A tryptophan stands out on the target's surface, its broad ring set in a helical patch alongside leucines, alanines and a phenylalanine. The target is an MpsC family Na-translocating system protein from Janibacter, possibly just one domain of it, and the design facing it is a 94-residue helical minibinder.

Target: MTTKGAGRPRVAPSPPSPRTIGEWKQEILRVYNAVNQEITGAGVSRQRVQISDDHIVVVAEHHRVPTLATIARFDAVLGRWADAAVLDAAKARLAEVLTDLGVDVVSVLKDYDPVAELTATVVVLRTPLVCSDDTTG

Starting binder: GLEQVKELFRVVDKDEEKARKILRKILKENGLDNEKNIQQAIQIAKLLKDKFAKEGKYDEAARELAKKLELIIKILKRIKEEQKKKEKGGEKNN

Co-folded model of the target and the binder:
């Protein structure tokens, strides 16, 4: 019945120890996809993340949202405004979520290539990610 | 196309029913007349409205576009609910 170790509420535990680099990569990929899903209604695929002391780089495939393609076809200027609005929102939301995870964000730079359907994001850090030792190496 | 969007922006603050007809036509002609794509259109329109509203602190034309987008969003939400009923077992497109 109760059980081993169980009986804990579903509430998240107290702030954890610092993450390993691998845990950071997993969390960043998860958050990145969730933000793109939230902002555009579509997630990304084949995302790759590189973590350095002063920046994080994410490159991913992101299919062209049909509404944005339609707007651009009607009016290139309005399409550029809509694209910029989407990028601005994605950058702001990503900065917010990463800050909540304890990342010391200076700036988020992001662009989208609708022909290649590729997006690239650089998160500039004030201080490096706080990482713990990974007992498995 | 472009002419439909120009007419939409011209009438949206004057004749809601005409604006609604134009929006429905745009959605249908571009394959966007389903709940998912209408929701995406609402989301993108909200983001675009917010961007023009920020510019409207310094630019009256941007402020006016934001107001018109707010009205377009209201109409899109009504169209979404009507489309949702069709897709869930109401009258399907005949």
């Amino acid at each position: 019945m109760t059980t081993k170790g169980a009986g804990r509420p579903r509430v998240a535990p107290s702030p954890p120890s610092p993450r390993t680099i691998g845990e950071w990569k997993q969390e960043i990929l998860r958050v990145y996809n969730a933000v793109n899903q939230e902002i555009t209604g579509a997630g990304v695929s084949r995302q790759r993340v590189q973590i350095s002391d002063d920046h994080i780089v994410v490159v991913a495939e992101h299919h062209r949202v049909p509404t944005l393609a339609t707007i651009a076809r009607f009016d290139a200027v309005l399409g550029r405004w809509a694209d910029a609005a989407v990028l601005d929102a994605a950058k702001a939301r990503l900065a917010e979520v990463l800050t909540d995870l304890g990342v010391d964000v200076v700036s988020v730079l992001k662009d989208y290539d609708p022909v290649a359907e590729l997006t690239a994001t650089v998160v500039v850090l004030r201080t490096p990610l706080v990482c713990s030792d990974d007992t498995t190496g | 196309g472009l002419e439909q969007v120009k007419e939409l922006f011209r009438v949206v603050d004057k004749d809601e029913e005409k604006a609604r007809k134009i929006l429905r036509k745009i959605l249908k002609e571009n394959g966007l007349d389903n709940e998912k794509n209408i929701q995406q259109a609402i989301q993108i329109a909200k983001l675009l409205k917010d961007k023009f509203a920020k510019e409207g602190k310094y630019d009256e034309a941007a402020r006016e576009l934001a107001k018109k987008l707010e009205l377009i969003i209201k109409i899109l939400k009504r169209i979404k609910e009507e489309q949702k009923k069709k897709e869930k077992g109401g009258e399907k497109n005949n």

Every structure and effect described here comes from a prediction model, and nobody has measured binding.

The binder's third helix runs past the target's Thr67, Leu68 and Trp81, while its first two helices meet the target's Phe74. Each step makes one swap in the binder and compares it with the working design, the best version so far.

The first step is L48W, at a third-helix leucine that rests against the target's Leu78, Trp81 and Ala82. Predicted affinity is lower. The tryptophan keeps those partners and reaches Ile71, but the binder's Asn30 and Gln40 lose hydrogen bonds to the target. The big ring probably shifts the fit elsewhere.

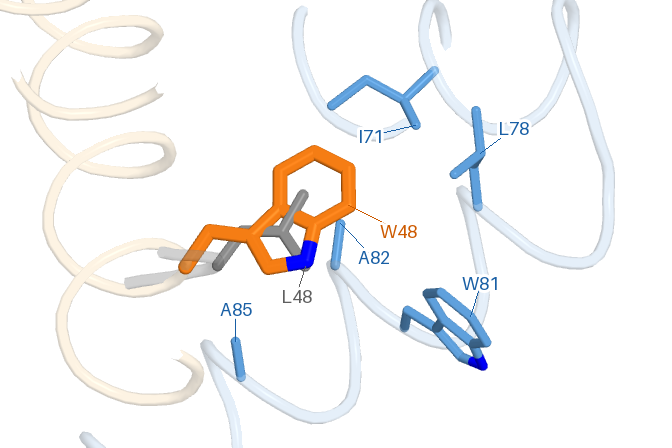
L48W near the target's Ile71, Leu78, Trp81 and Ala82, with the old side chain gray, the new one orange and target residues blue. Only one of the repeated predictions is pictured each time, with dashes for its possible hydrogen bonds; a bond that most other predictions lack is treated as absent in the text.

One turn along, F52A removes a ring that lies against the target's Leu78 and Trp81. The swap is predicted to be tolerated, without any gain. Alanine only grazes Trp81, so the ring seems dispensable, perhaps because Leu48 covers the same two residues.

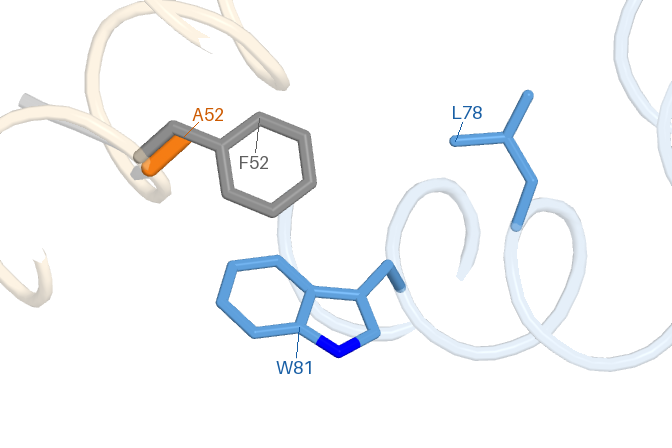
F52A beside the target's Leu78 and Trp81.

L32G strips the side chain from a loop leucine that contacts the target's Pro66 and Thr70. By the model, this binder is far less likely to bind, and it cannot be placed reliably on the target. Glycine offers no hydrophobic cover and may also loosen the loop.

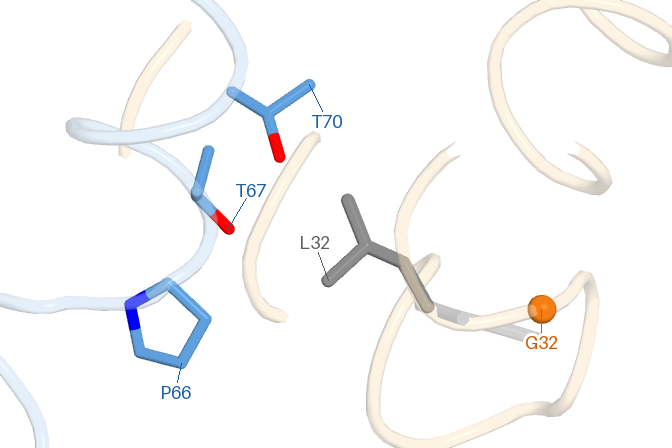
L32G with the target's Pro66, Thr67 and Thr70.

N37E alters a third-helix asparagine that only brushes the target's Pro66 and Thr67. Predicted affinity is higher, and Glu37 joins the working design. Its contacts are just as faint, so they don't explain the gain. Glutamate favors helices more than asparagine does and might steady this one.

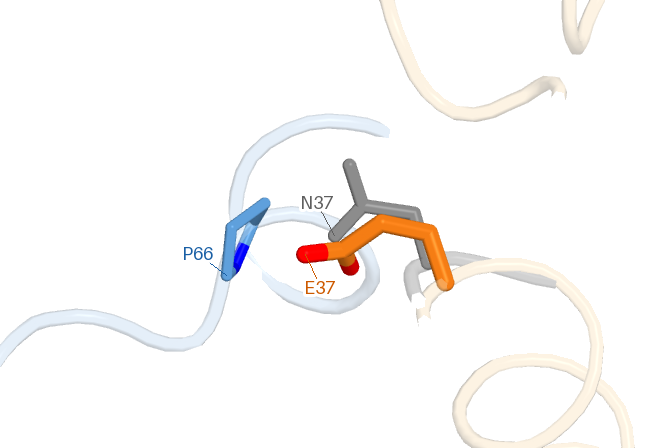
N37E next to the target's Pro66.

In the fourth helix, A62K replaces an alanine with no consistent target contact. The variant performs about equally in silico, so alanine stays. Lysine reaches the target's Trp81, but an extra touch there apparently adds little.

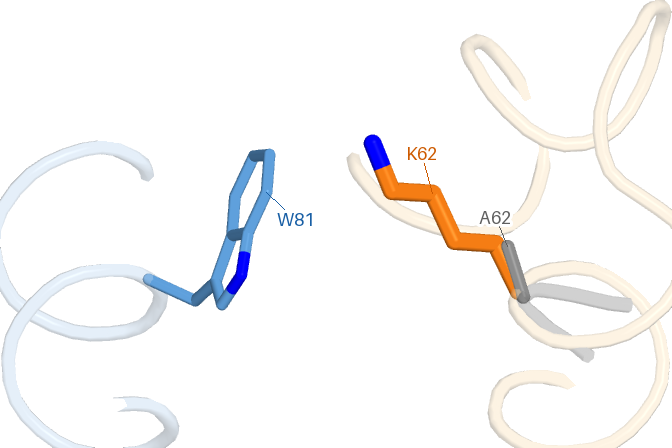
A62K and the target's Trp81.

L2I changes the shape of a first-helix leucine lying against the target's Asp75. Predicted affinity is essentially unchanged, and the swap is set aside. Isoleucine merely skims Phe74, suggesting that the Asp75 contact matters little.

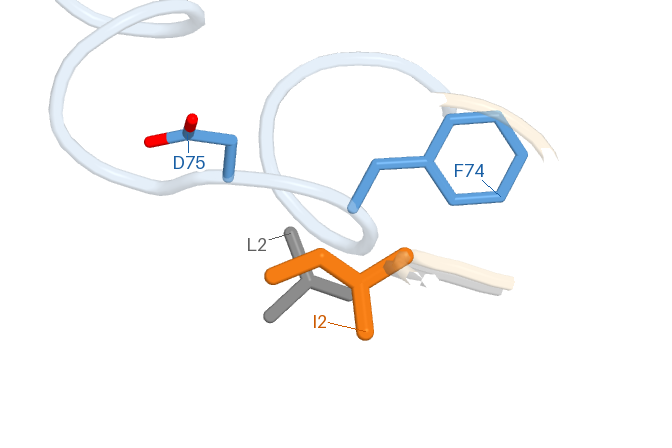
L2I near the target's Phe74 and Asp75.

Back on the third helix, L47Q puts an amide in place of a leucine that meets the target's Val86 and Ala89. The swap is predicted to be severely damaging. Glutamine keeps both neighbors, adds Ile39 and Ala85, and hydrogen-bonds to the Ile39 backbone. However, the binder's Leu48 and Phe52 leave Leu78, and its Asn30 loses a bond to Arg73. One new hydrogen bond probably cannot pay for burying a polar group in greasy surroundings.

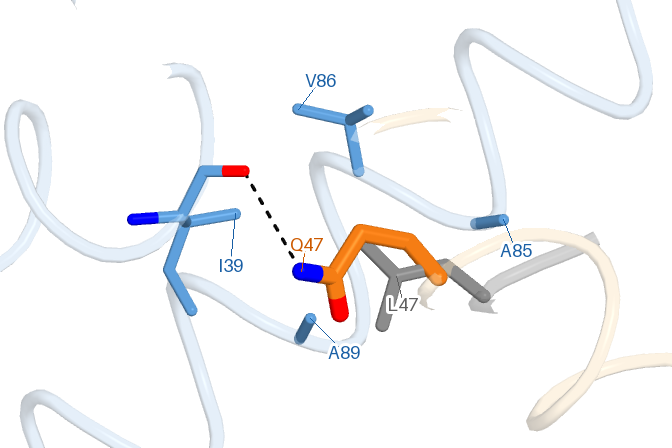
L47Q among the target's Ile39, Ala85, Val86 and Ala89.

L2D brings a negative charge to the spot where leucine touches the target's Asp75. The model rates it about level with the working design, which keeps leucine. Aspartate sits against Phe74 instead. This position near the chain's end looks indifferent to chemistry.

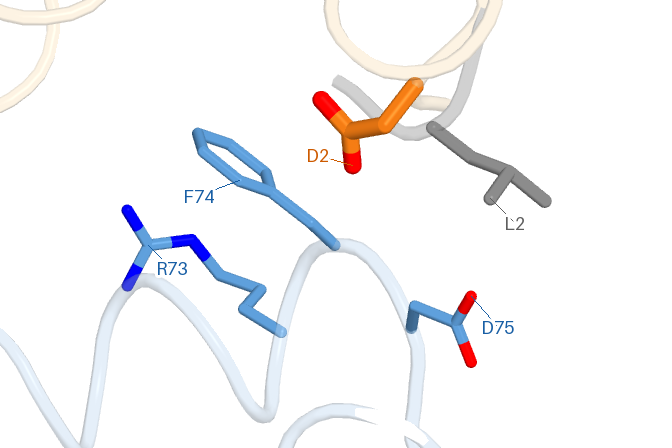
L2D with the target's Arg73, Phe74 and Asp75.

Q40M replaces a third-helix glutamine that hydrogen-bonds to the target's Thr40 backbone and contacts Val65. It is predicted to be tolerated but is not adopted. Methionine leans on Thr40 without that bond, while the binder's Leu32 gains contact with Pro66 and its Lys51 loses Ala84. The bond appears optional.

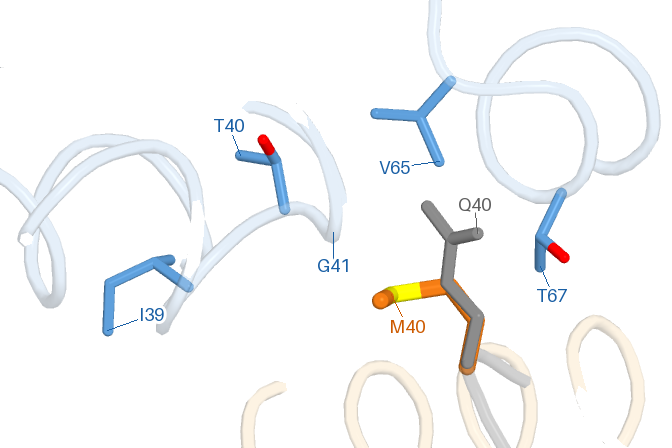
Q40M beside the target's Thr40, Gly41 and Val65.

E37D shortens the glutamate that lightly touches the target's Pro66 and Thr67. The result is a poorer predicted binder. Aspartate retains only a faint contact with Thr67. Since the charge is the same, length or helix preference seems more relevant, and aspartate, like asparagine, is a weaker helix former.

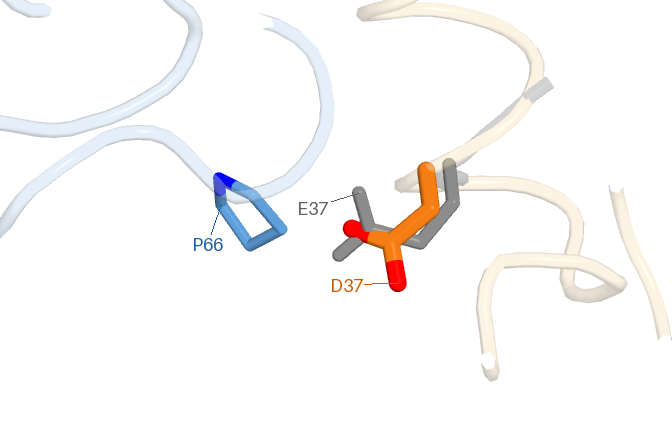
E37D next to the target's Pro66.

A41V enlarges a third-helix alanine at the fringe of the target's Thr67. It underperforms in silico. Valine makes hardly any contact itself, but its neighbors rearrange: the binder's Glu37 and Gln40 engage Thr67 and its Ile44 reaches Ile71, while Leu48 loses Leu78 and Ala82 and Asn30 loses its bond to Arg73. The branched side chain may tilt the helix.

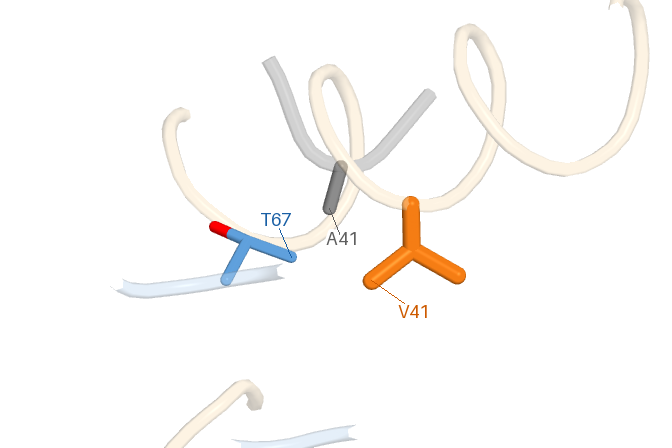
A41V and the target's Thr67.

V5A trims a first-helix valine that sits against the target's Phe74. Predicted affinity holds steady, and valine remains. Alanine still touches the ring, so valine's two extra methyl groups seem to contribute little.

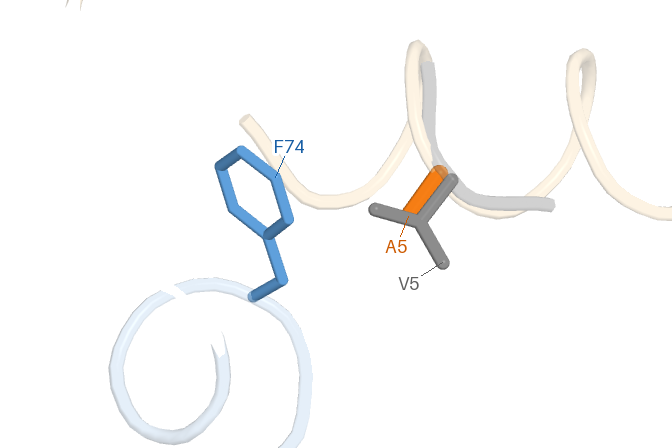
V5A beside the target's Phe74.

Q40T tries a shorter polar residue where glutamine meets the target's Thr40 backbone and Val65. The binder is about as likely to bind, by the model, and glutamine is retained. Threonine only skirts Thr40, Gly41, Val65 and Thr67, while the binder's Leu32 picks up Pro66. Again, the backbone bond looks expendable.

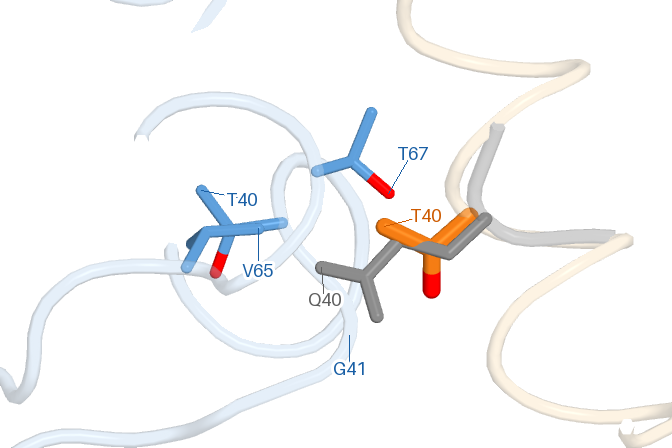
Q40T near the target's Thr40, Gly41, Val65 and Thr67.

L48K introduces a positive charge where leucine nestles against the target's Leu78, Trp81 and Ala82. Predicted affinity is far lower, and the model finds no dependable arrangement of the complex. Burying a charge here is likely costly. Taken with the tryptophan result, this suggests a spot suited to a medium-sized hydrophobic residue.

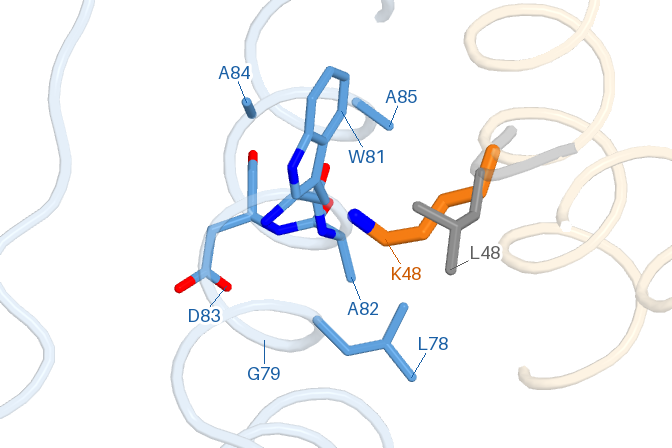
L48K laid onto the earlier design's pose, with the target's Leu78, Trp81 and Ala82.

G1I adds a side chain to the binder's first residue, which is in glancing contact with the target's Phe74. This makes a poorer predicted binder. Isoleucine gets no better hold on the ring. Elsewhere, the binder's Leu32 gains Pro66 and its Lys51 loses Ala84, but the same changes accompanied the neutral Q40M, so the contacts leave the drop unexplained.

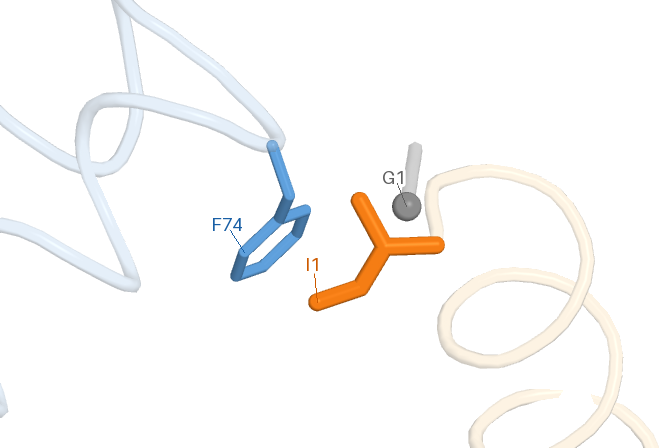
G1I near the target's Phe74.

I44L moves one methyl branch of a third-helix isoleucine seated on the target's Thr67 and Leu68. The variant underperforms badly in silico. Leucine touches the same two residues, so no lost partner accounts for it. The site may depend on isoleucine's exact shape.

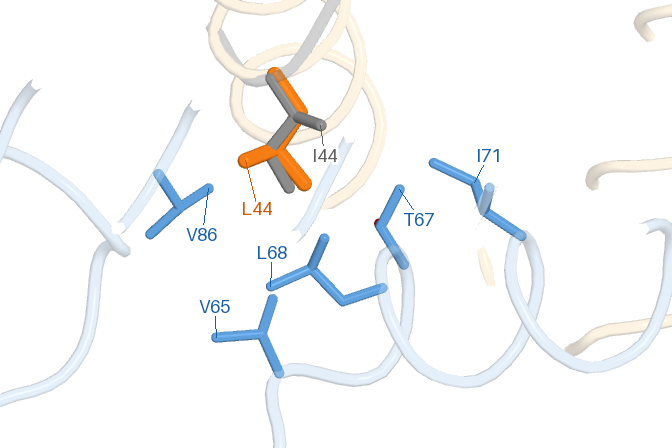
I44L among the target's Val65, Thr67, Leu68, Ile71 and Val86.

Q40F sets an aromatic ring where glutamine contacts the target's Thr40 and Val65. The model finds it much less likely to bind. Phenylalanine presses against Thr40, Val65 and Thr67 without the hydrogen bond. Methionine and threonine also gave up that bond at no clear cost, so the ring's rigid bulk is the likelier problem.

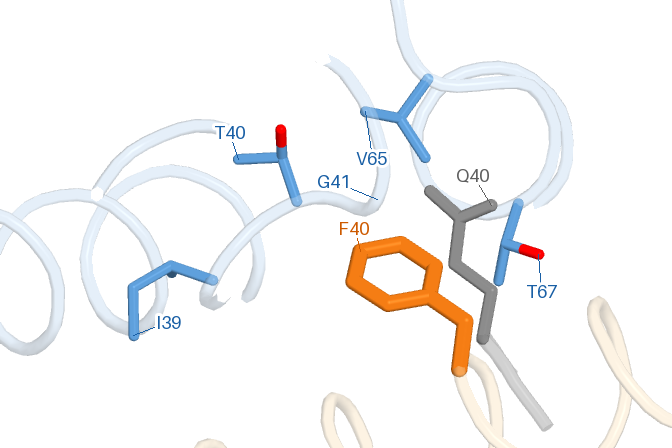
Q40F with the target's Thr40, Gly41, Val65 and Thr67.

V5L lengthens the valine that touches the target's Phe74. The swap is predicted to be advantageous, and Leu5 enters the working design. Phe74 remains its partner. Leucine may cover the ring more fully than valine or alanine can, though the contacts alone don't establish that.

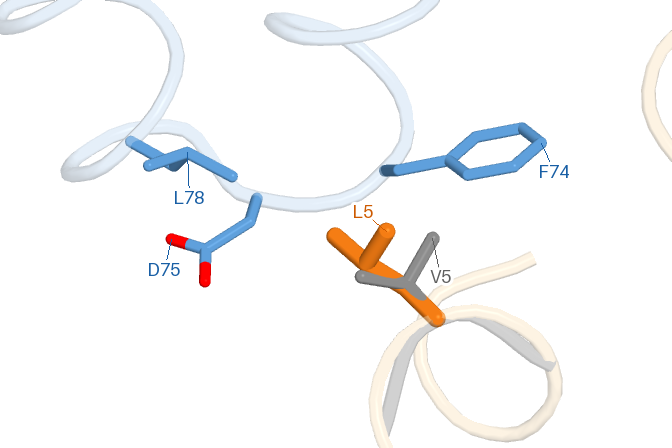
V5L beside the target's Phe74, Asp75 and Leu78.

I44Y places a large ring with a hydroxyl where isoleucine meets the target's Thr67 and Leu68. Predicted affinity falls sharply. Tyrosine keeps both partners, adds Thr40, Val65 and Val86, and hydrogen-bonds to the Thr40 backbone, while the binder's Asn30 slips off Phe74. As with leucine, a mismatch in shape is plausible, and more contacts do not make up for it.

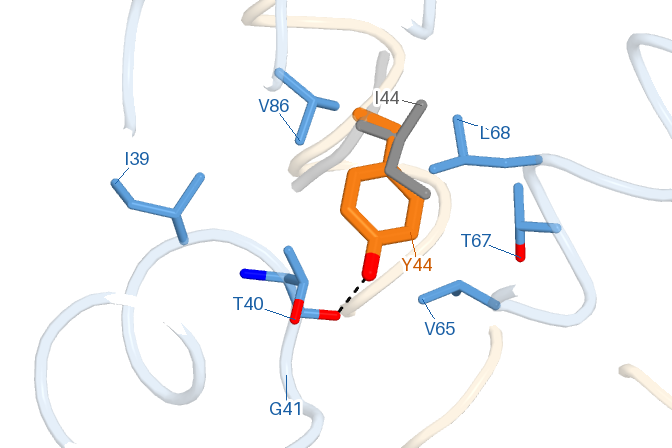
I44Y among the target's Thr40, Val65, Thr67, Leu68 and Val86.

The best design overall carries N37E+V5L. It outperforms the starting binder in silico, and the model is confident about its interface.

Final binder: GLEQLKELFRVVDKDEEKARKILRKILKENGLDNEKEIQQAIQIAKLLKDKFAKEGKYDEAARELAKKLELIIKILKRIKEEQKKKEKGGEKNN

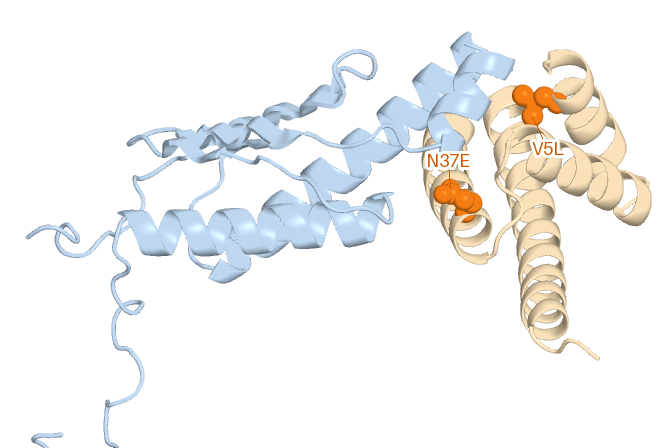
The final complex, with the target pale blue, the binder pale orange and side chains that differ from the start as orange spheres.

For this target, the predictions favor a row of well-fitted aliphatic side chains on the binder: Ile44 against the target's Thr67 and Leu68, Leu47 against Val86 and Ala89, and Leu48 against Leu78, Trp81 and Ala82. They also favor keeping the loop's Leu32 over the target's Pro66 and Thr70. Around these, the binder's preferred residues are leucine at position 5, facing the target's Phe74, glutamate at 37 and a small alanine at 41. The final model also retains a hydrogen bond from the binder's Asn30 to Arg73 and a salt bridge from its Lys51 to Asp88, though neither binder residue was swapped.

Binder positions 2, 52 and 62 look forgiving, and position 40 accepts glutamine, methionine or threonine. The predictions argue against polar or charged side chains at 47 and 48, large rings at 40, 44 and 48, glycine at 32 and isoleucine at 1. Even leucine is a poor stand-in at 44, where the model favors a particular shape over extra contacts.